Scientist: The binder covers a surface of helices, loops and strands on a DUF7344 domain-containing protein from Natronoarchaeum.

The target is: MVGTTTDTAAIAPLAHERRRTVLRRLREYGMPMTLADLADEVVGSENDEPVPELSGEEVTRVAARLHHVDLPKLAEAGFLTYDLQTNVVRLSERGETFDYETIPMAMP

The starting minibinder is: EEEEEEEEEEEEEDEEMIKRMKRIYAILLRLMEELQELIKELKEEEGEGGEGSEESEELRILSELYYVAQRMAKGASRMIRYVARRRRR

Colleague: The binder's first helix lies mainly along target loops, around P32 and Q85, and its second meets target Y29, M31, D37 and E41. All structures and binding effects here are computed estimates, untested by experiment.

Scientist: Could Q to E at position 36 and I to V at position 80 boost affinity? Binder Q36 hydrogen-bonds to target Q85's backbone, and I80 touches target M31.

Colleague: No, predicted binding falls, so the starting design remains the incumbent. Both retain their packing, but the hydrogen bond goes and binder R81 leaves target M31. Either mutation could be responsible.

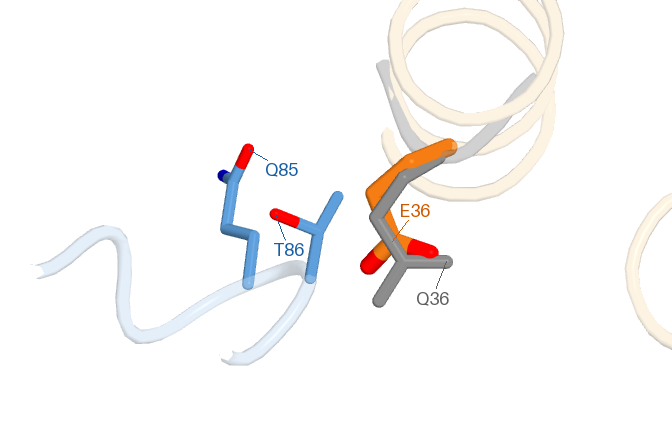
Q to E at position 36 near target Q85 and T86, with the old side chain gray, the new orange and target residues blue. Only one of the repeated predictions is pictured each time, with dashes for its possible hydrogen bonds; the text goes by what most predictions agree on, which may be fewer bonds.

Scientist: What do E to P at position 4 and K to R at position 74 do? Neither original residue steadily contacts the target.

Colleague: They strengthen predicted binding, and both carry forward. Loop residue P4 makes no lasting contact, while second-helix R74 touches target A36 and forms salt bridges with D37 and D40. Arginine's broad charged group plausibly suits that acidic pair, though neither mutation is isolated.

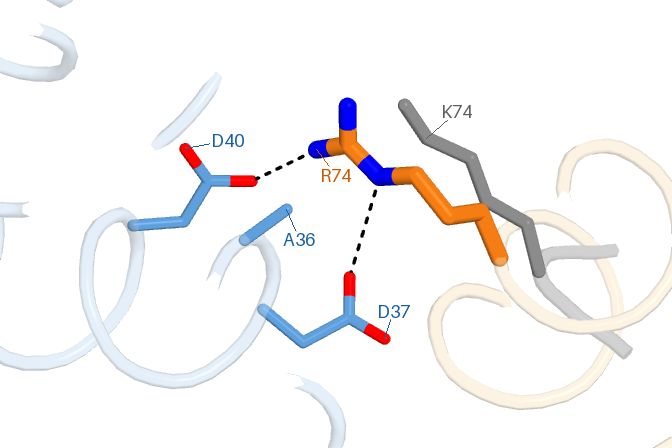
K to R at position 74, with target A36, D37 and D40.

Scientist: Is binding worse or better with K to E at position 22, L to E at 29, R to L at 78 and R to E at 81? K22 touches target Y29 and M31, L29 meets target P32, R78 grazes target D40, and R81 bridges target D37 and E41.

Colleague: Far worse, by prediction, with no reliable placement. Adding acids near an acidic patch probably causes repulsion.

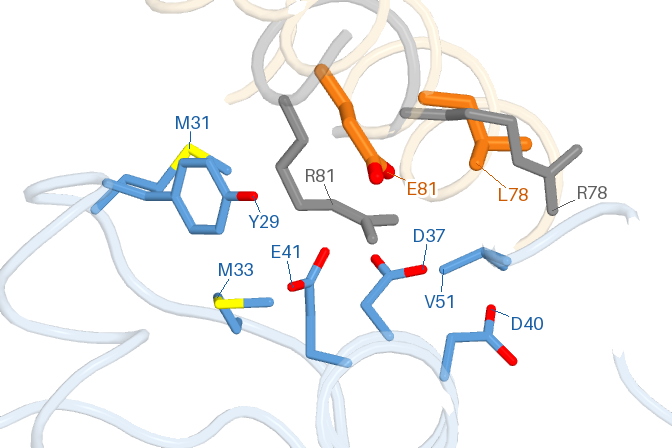
R to E at 81 and R to L at 78, overlaid on the earlier pose near target D37, D40 and E41.

Scientist: Evaluate Q to A at position 36, which contacts target Q85, and A to V at 76, which has no steady partner.

Colleague: This variant probably matches the incumbent, which stays. A36 only brushes target Q85 and T86, and V76 gains no contact, so Q36's hydrogen bond seems dispensable.

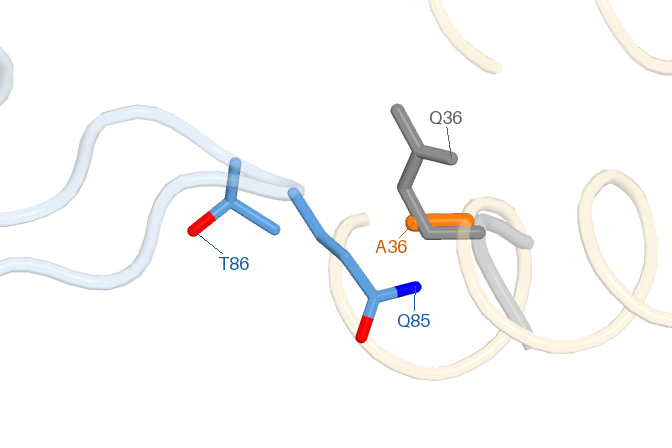
Q to A at 36, with target Q85 and T86.

Scientist: Could E to A at position 33 and A to I at 84 boost binding? E33 pairs with target R90, and A84 rests against target Y29.

Colleague: No, binding likely stays level. The salt bridge disappears, I84 still meets target Y29, and binder K22 gains a hydrogen bond to target G30's backbone. These changes may be minor or offsetting.

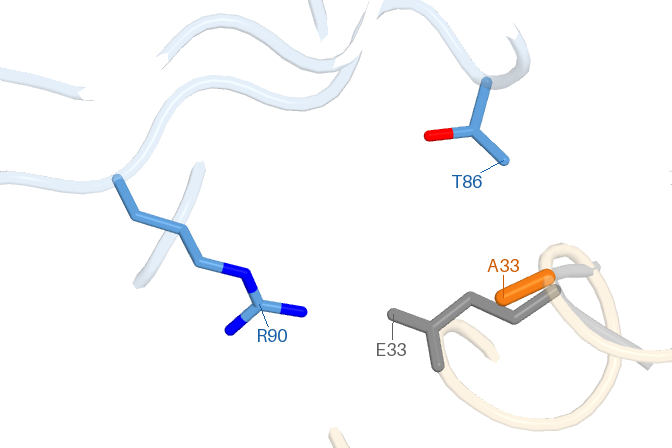
E to A at 33, with target T86 and R90.

Scientist: What happens with E to V at position 12, Y to H at 25, G to R at 47 and A to I at 84? Besides A84, only Y25 makes steady contact, lying against target M31 and P32 and hydrogen-bonding to the latter's backbone.

Colleague: Predicted binding holds steady. H25 keeps only target M31, which binder K22 loses, and I84 stays on target Y29. The contacts don't explain why those losses are tolerated.

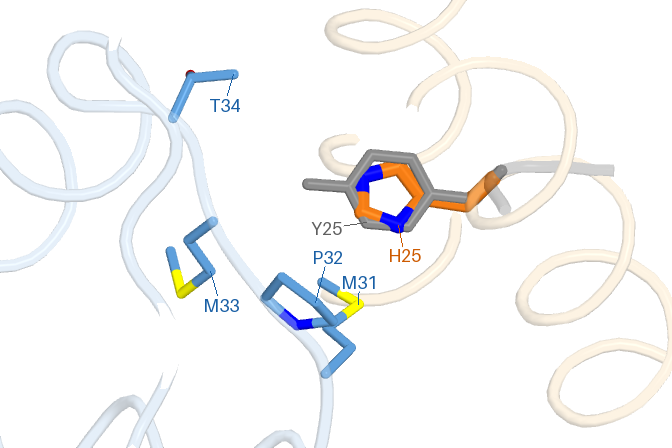
Y to H at 25, with target M31 and P32.

Scientist: Is binding worse or better with L to M at position 29, beside target P32, and R to L at 74, which bridges target D37 and D40?

Colleague: Far worse in the prediction, which finds no dependable pose. Leucine cannot form those salt bridges, a plausible cause, although methionine may contribute.

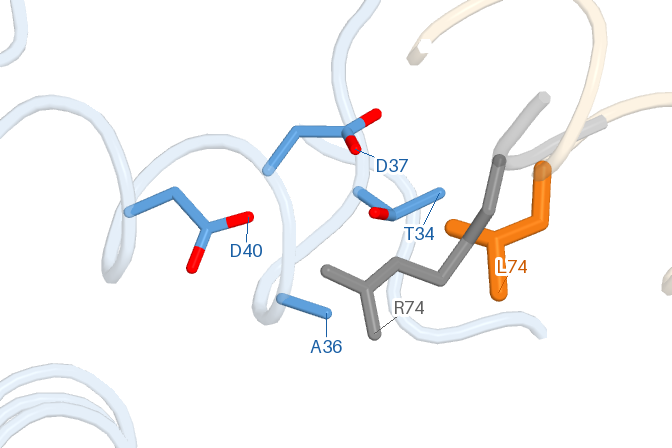
R to L at 74, with target A36, D37 and D40.

Scientist: Evaluate L to V at position 29 and R to D at 81. L29 touches target P32, while R81, besides its salt bridges, lies across target Y29, M31 and M33.

Colleague: It probably falls far below the incumbent, and its placement is uncertain. Aspartate lacks arginine's reach and may repel target D37 and E41.

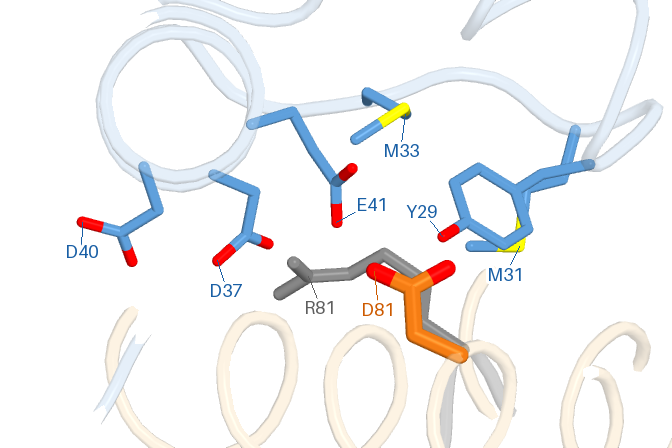
R to D at 81, overlaid on the earlier pose near target D37 and E41.

Scientist: Could Q to H at position 36, I to L at 80, R to L at 81 and A to D at 84 help? The originals touch target Q85, M31, the acidic patch and Y29, respectively.

Colleague: No, binding likely drops sharply. The pose shifts: H36 hydrogen-bonds to target Q85, L80 meets target Y29, L81 touches target D40, E41 and V51, and D84 pairs with target R25. These apparently cannot replace R81's salt bridges and Y25's hold on target P32.

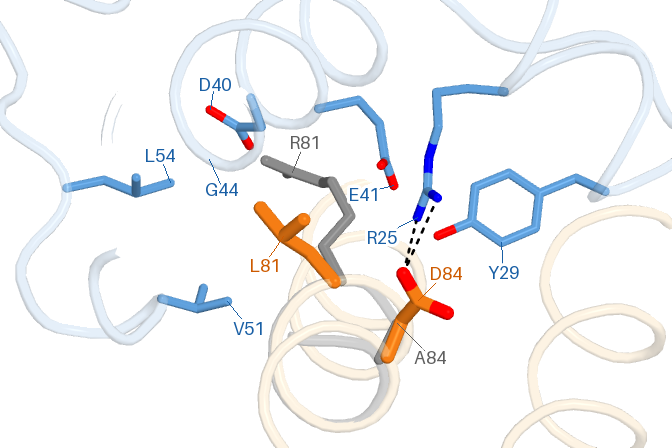
R to L at 81 and A to D at 84 near target R25, D40 and E41, with the old binder overlaid on the new pose.

Scientist: What do Y to K at position 25, L to Y at 29, K to R at 40 and R to Y at 81 do? Y25 and L29 share target P32, K40 skims target Q85, and R81 bridges target D37 and E41.

Colleague: They greatly weaken modelled binding, leaving no credible arrangement. Lost charge pairing and disturbed loop packing could both matter.

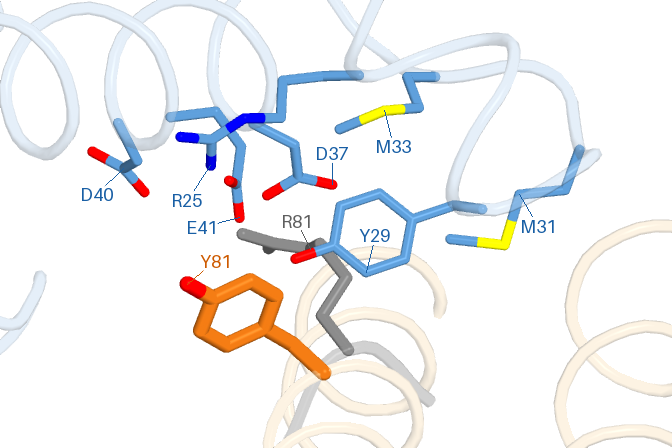
R to Y at 81, overlaid on the earlier pose near target Y29, D37 and E41.

Scientist: Is binding worse or better with E to Y at position 33, target R90's partner, and K to R at 40, just touching target Q85?

Colleague: Neither, it is predicted to be about unchanged. Y33 grazes target D83 and T86, and R40 settles against target Q85. Again, the E33 salt bridge looks optional.

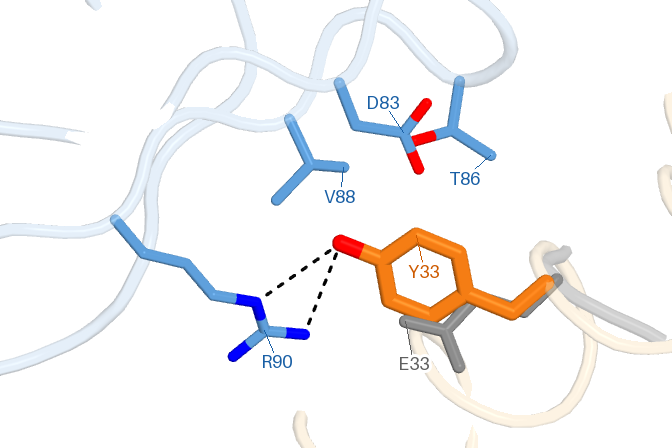
E to Y at 33, with target D83, T86 and R90.

Scientist: Evaluate E to W at position 33, I to M at 80, R to L at 81 and R to D at 85. The originals contact target R90, M31, the acidic patch and Y29, respectively.

Colleague: It probably underperforms the incumbent badly, and no pose is convincing. Removing two arginines while adding an acid likely mismatches the target's negative surface.

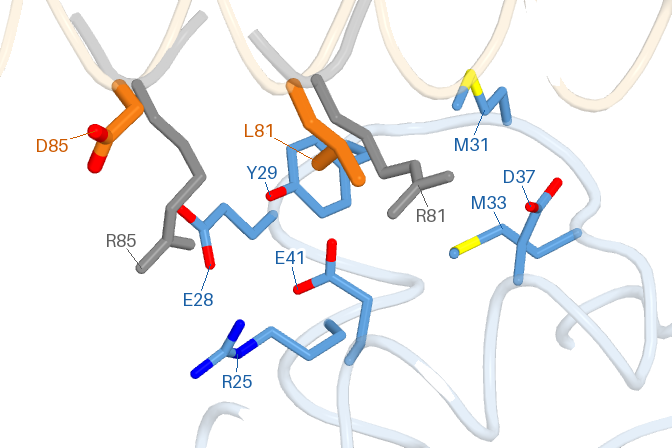
R to L at 81 and R to D at 85, overlaid on the earlier pose near target Y29, D37 and E41.

Scientist: Could L to I at position 29, on target P32, and R to K at 81, on target D37 and E41, boost affinity?

Colleague: No, a large loss is predicted. I29 meets target V88, K81 pairs with target D40 instead, and binder Y25 slips from target P32 toward M33 and T34. Charge is conserved, so shape seems to matter at one or both positions.

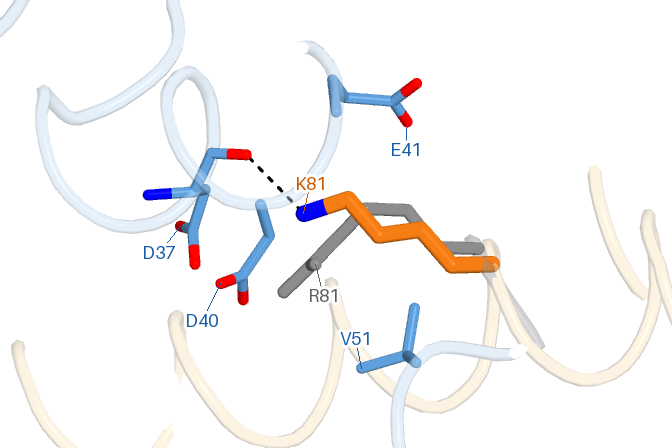
R to K at 81 near target D37, D40 and E41, with the old binder overlaid on the new pose.

Scientist: What do K to M at position 22 and L to N at 29 do? K22 hydrogen-bonds to target Y29's backbone, and L29 covers target P32.

Colleague: They severely weaken expected binding, with no settled pose. Methionine cannot donate lysine's hydrogen bond, and polar asparagine probably suits the proline ring poorly.

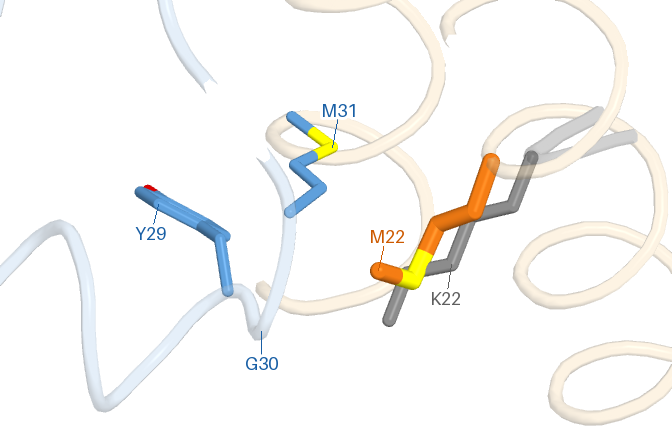
K to M at 22, overlaid on the earlier pose near target Y29, G30 and M31.

Scientist: Is binding worse or better with S to E at position 77 and R to H at 85? The originals hydrogen-bond to target D37 and Y29, respectively.

Colleague: Far worse, as computed, with no trustworthy placement. Glutamate may crowd and repel target D37, while histidine lacks arginine's reach.

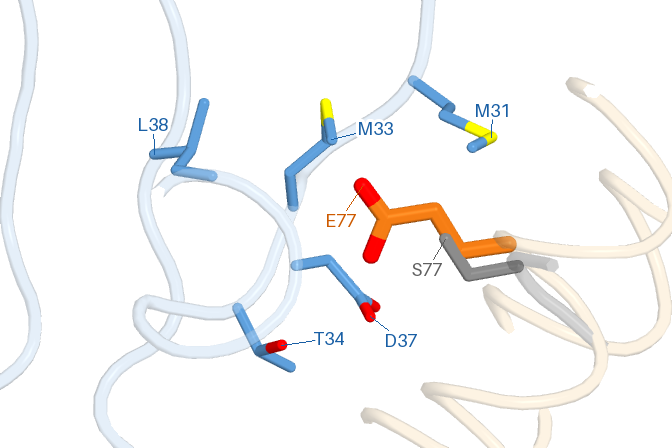
S to E at 77, overlaid on the earlier pose near target M33, T34 and D37.

Scientist: Evaluate E to G at position 8, Q to Y at 70, A to I at 84 and R to Q at 89. Only A84 has a steady partner, target Y29.

Colleague: It probably outperforms the incumbent, and all four carry forward. Second-helix Y70 rests on target T34, I84 keeps target Y29, and R74 adds packing against target D37. G8 and Q89 lack steady contacts. The aromatic ring may help, since earlier I84 variants stay level, but no variant isolates it.

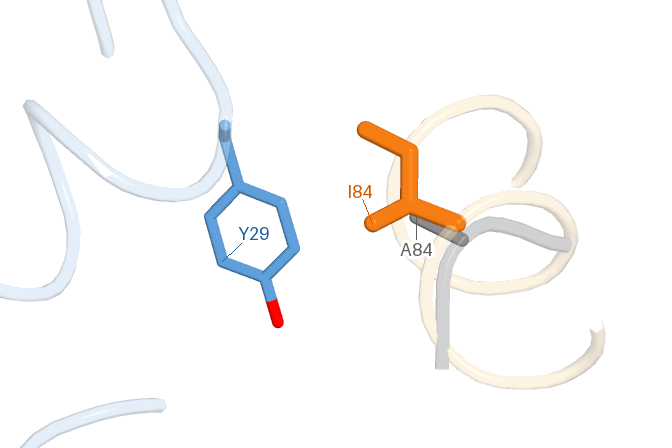
A to I at 84, with target Y29.

Scientist: Could Y to F at position 66, R to Y at 74, I to P at 80 and R to E at 88 improve binding? Y66 brushes target Q85 and T86, I80 touches target M31, R74 bridges target D37 and D40, and R88 pairs with target E28.

Colleague: No, binding likely falls steeply, with no clear pose. Proline may distort the second helix, and neither arginine's replacement can form those salt bridges.

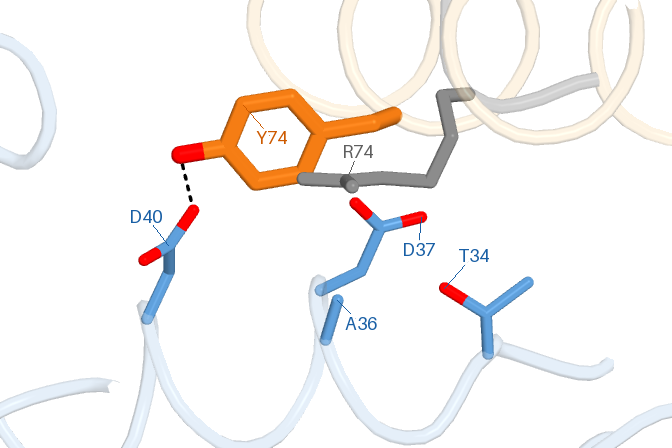
R to Y at 74, with target A36, D37 and D40.

Scientist: What do Y to F at position 25, R to Y at 74, I to F at 84 and R to N at 85 do? Y25 hydrogen-bonds to target P32, R74 bridges target D37 and D40, I84 and R85 share target Y29, and R85 pairs with target E41.

Colleague: They greatly weaken predicted binding. F25 keeps its packing without the hydrogen bond, and F84 touches target E28 and Y29. Y74 and N85 hydrogen-bond to target D40 and Y29, respectively, but neutral contacts probably substitute poorly for salt bridges.

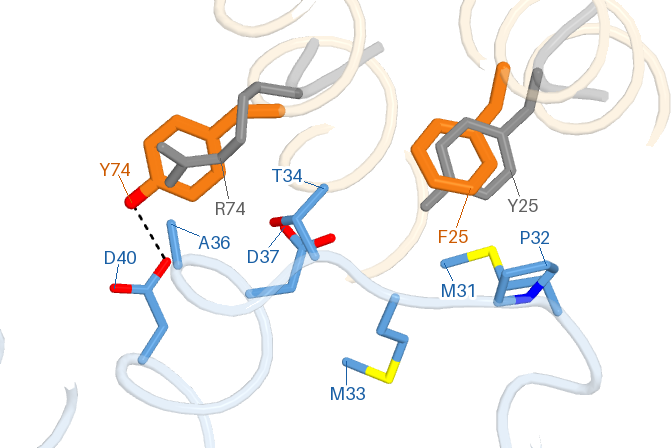
R to Y at 74 and Y to F at 25, with target M31, P32, D37 and D40.

Scientist: Which design comes out best?

Colleague: The predictions favor the variant carrying P4, G8, Y70, R74, I84 and Q89: EEEPEEEGEEEEEDEEMIKRMKRIYAILLRLMEELQELIKELKEEEGEGGEGSEESEELRILSELYYVAYRMARGASRMIRYVIRRRRQ

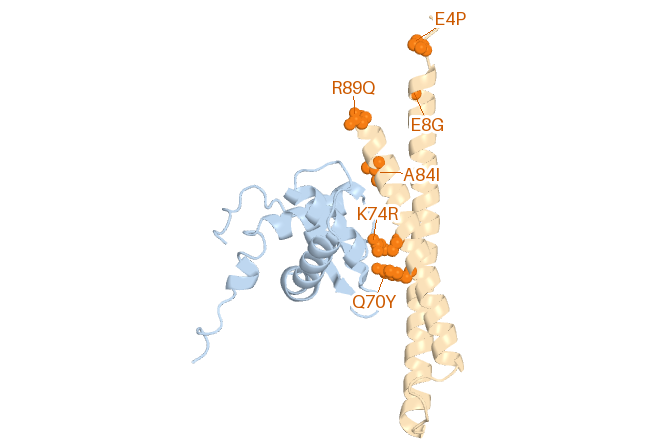
The final complex, with the target pale blue, the binder pale orange and side chains changed from the start as orange spheres.

Scientist: So what does this target want from a binder?

Colleague: The predictions favor arginines at binder positions 74, 81 and 85, facing target D37, D40 and E41, with a small hydrogen-bond donor at 77. Around them, they favor nonpolar packing from binder Y25, L29 and I80 on target M31 and P32, and K22 bonding to the target backbone. Tyrosine at 70 may extend that surface, while positions 33, 36 and 84 tolerate some variety.

They disfavor acids facing the acidic patch, proline within the second helix, and replacing binder R74, R81 or L29. Because the mutations always come in groups, each of these preferences is an inference.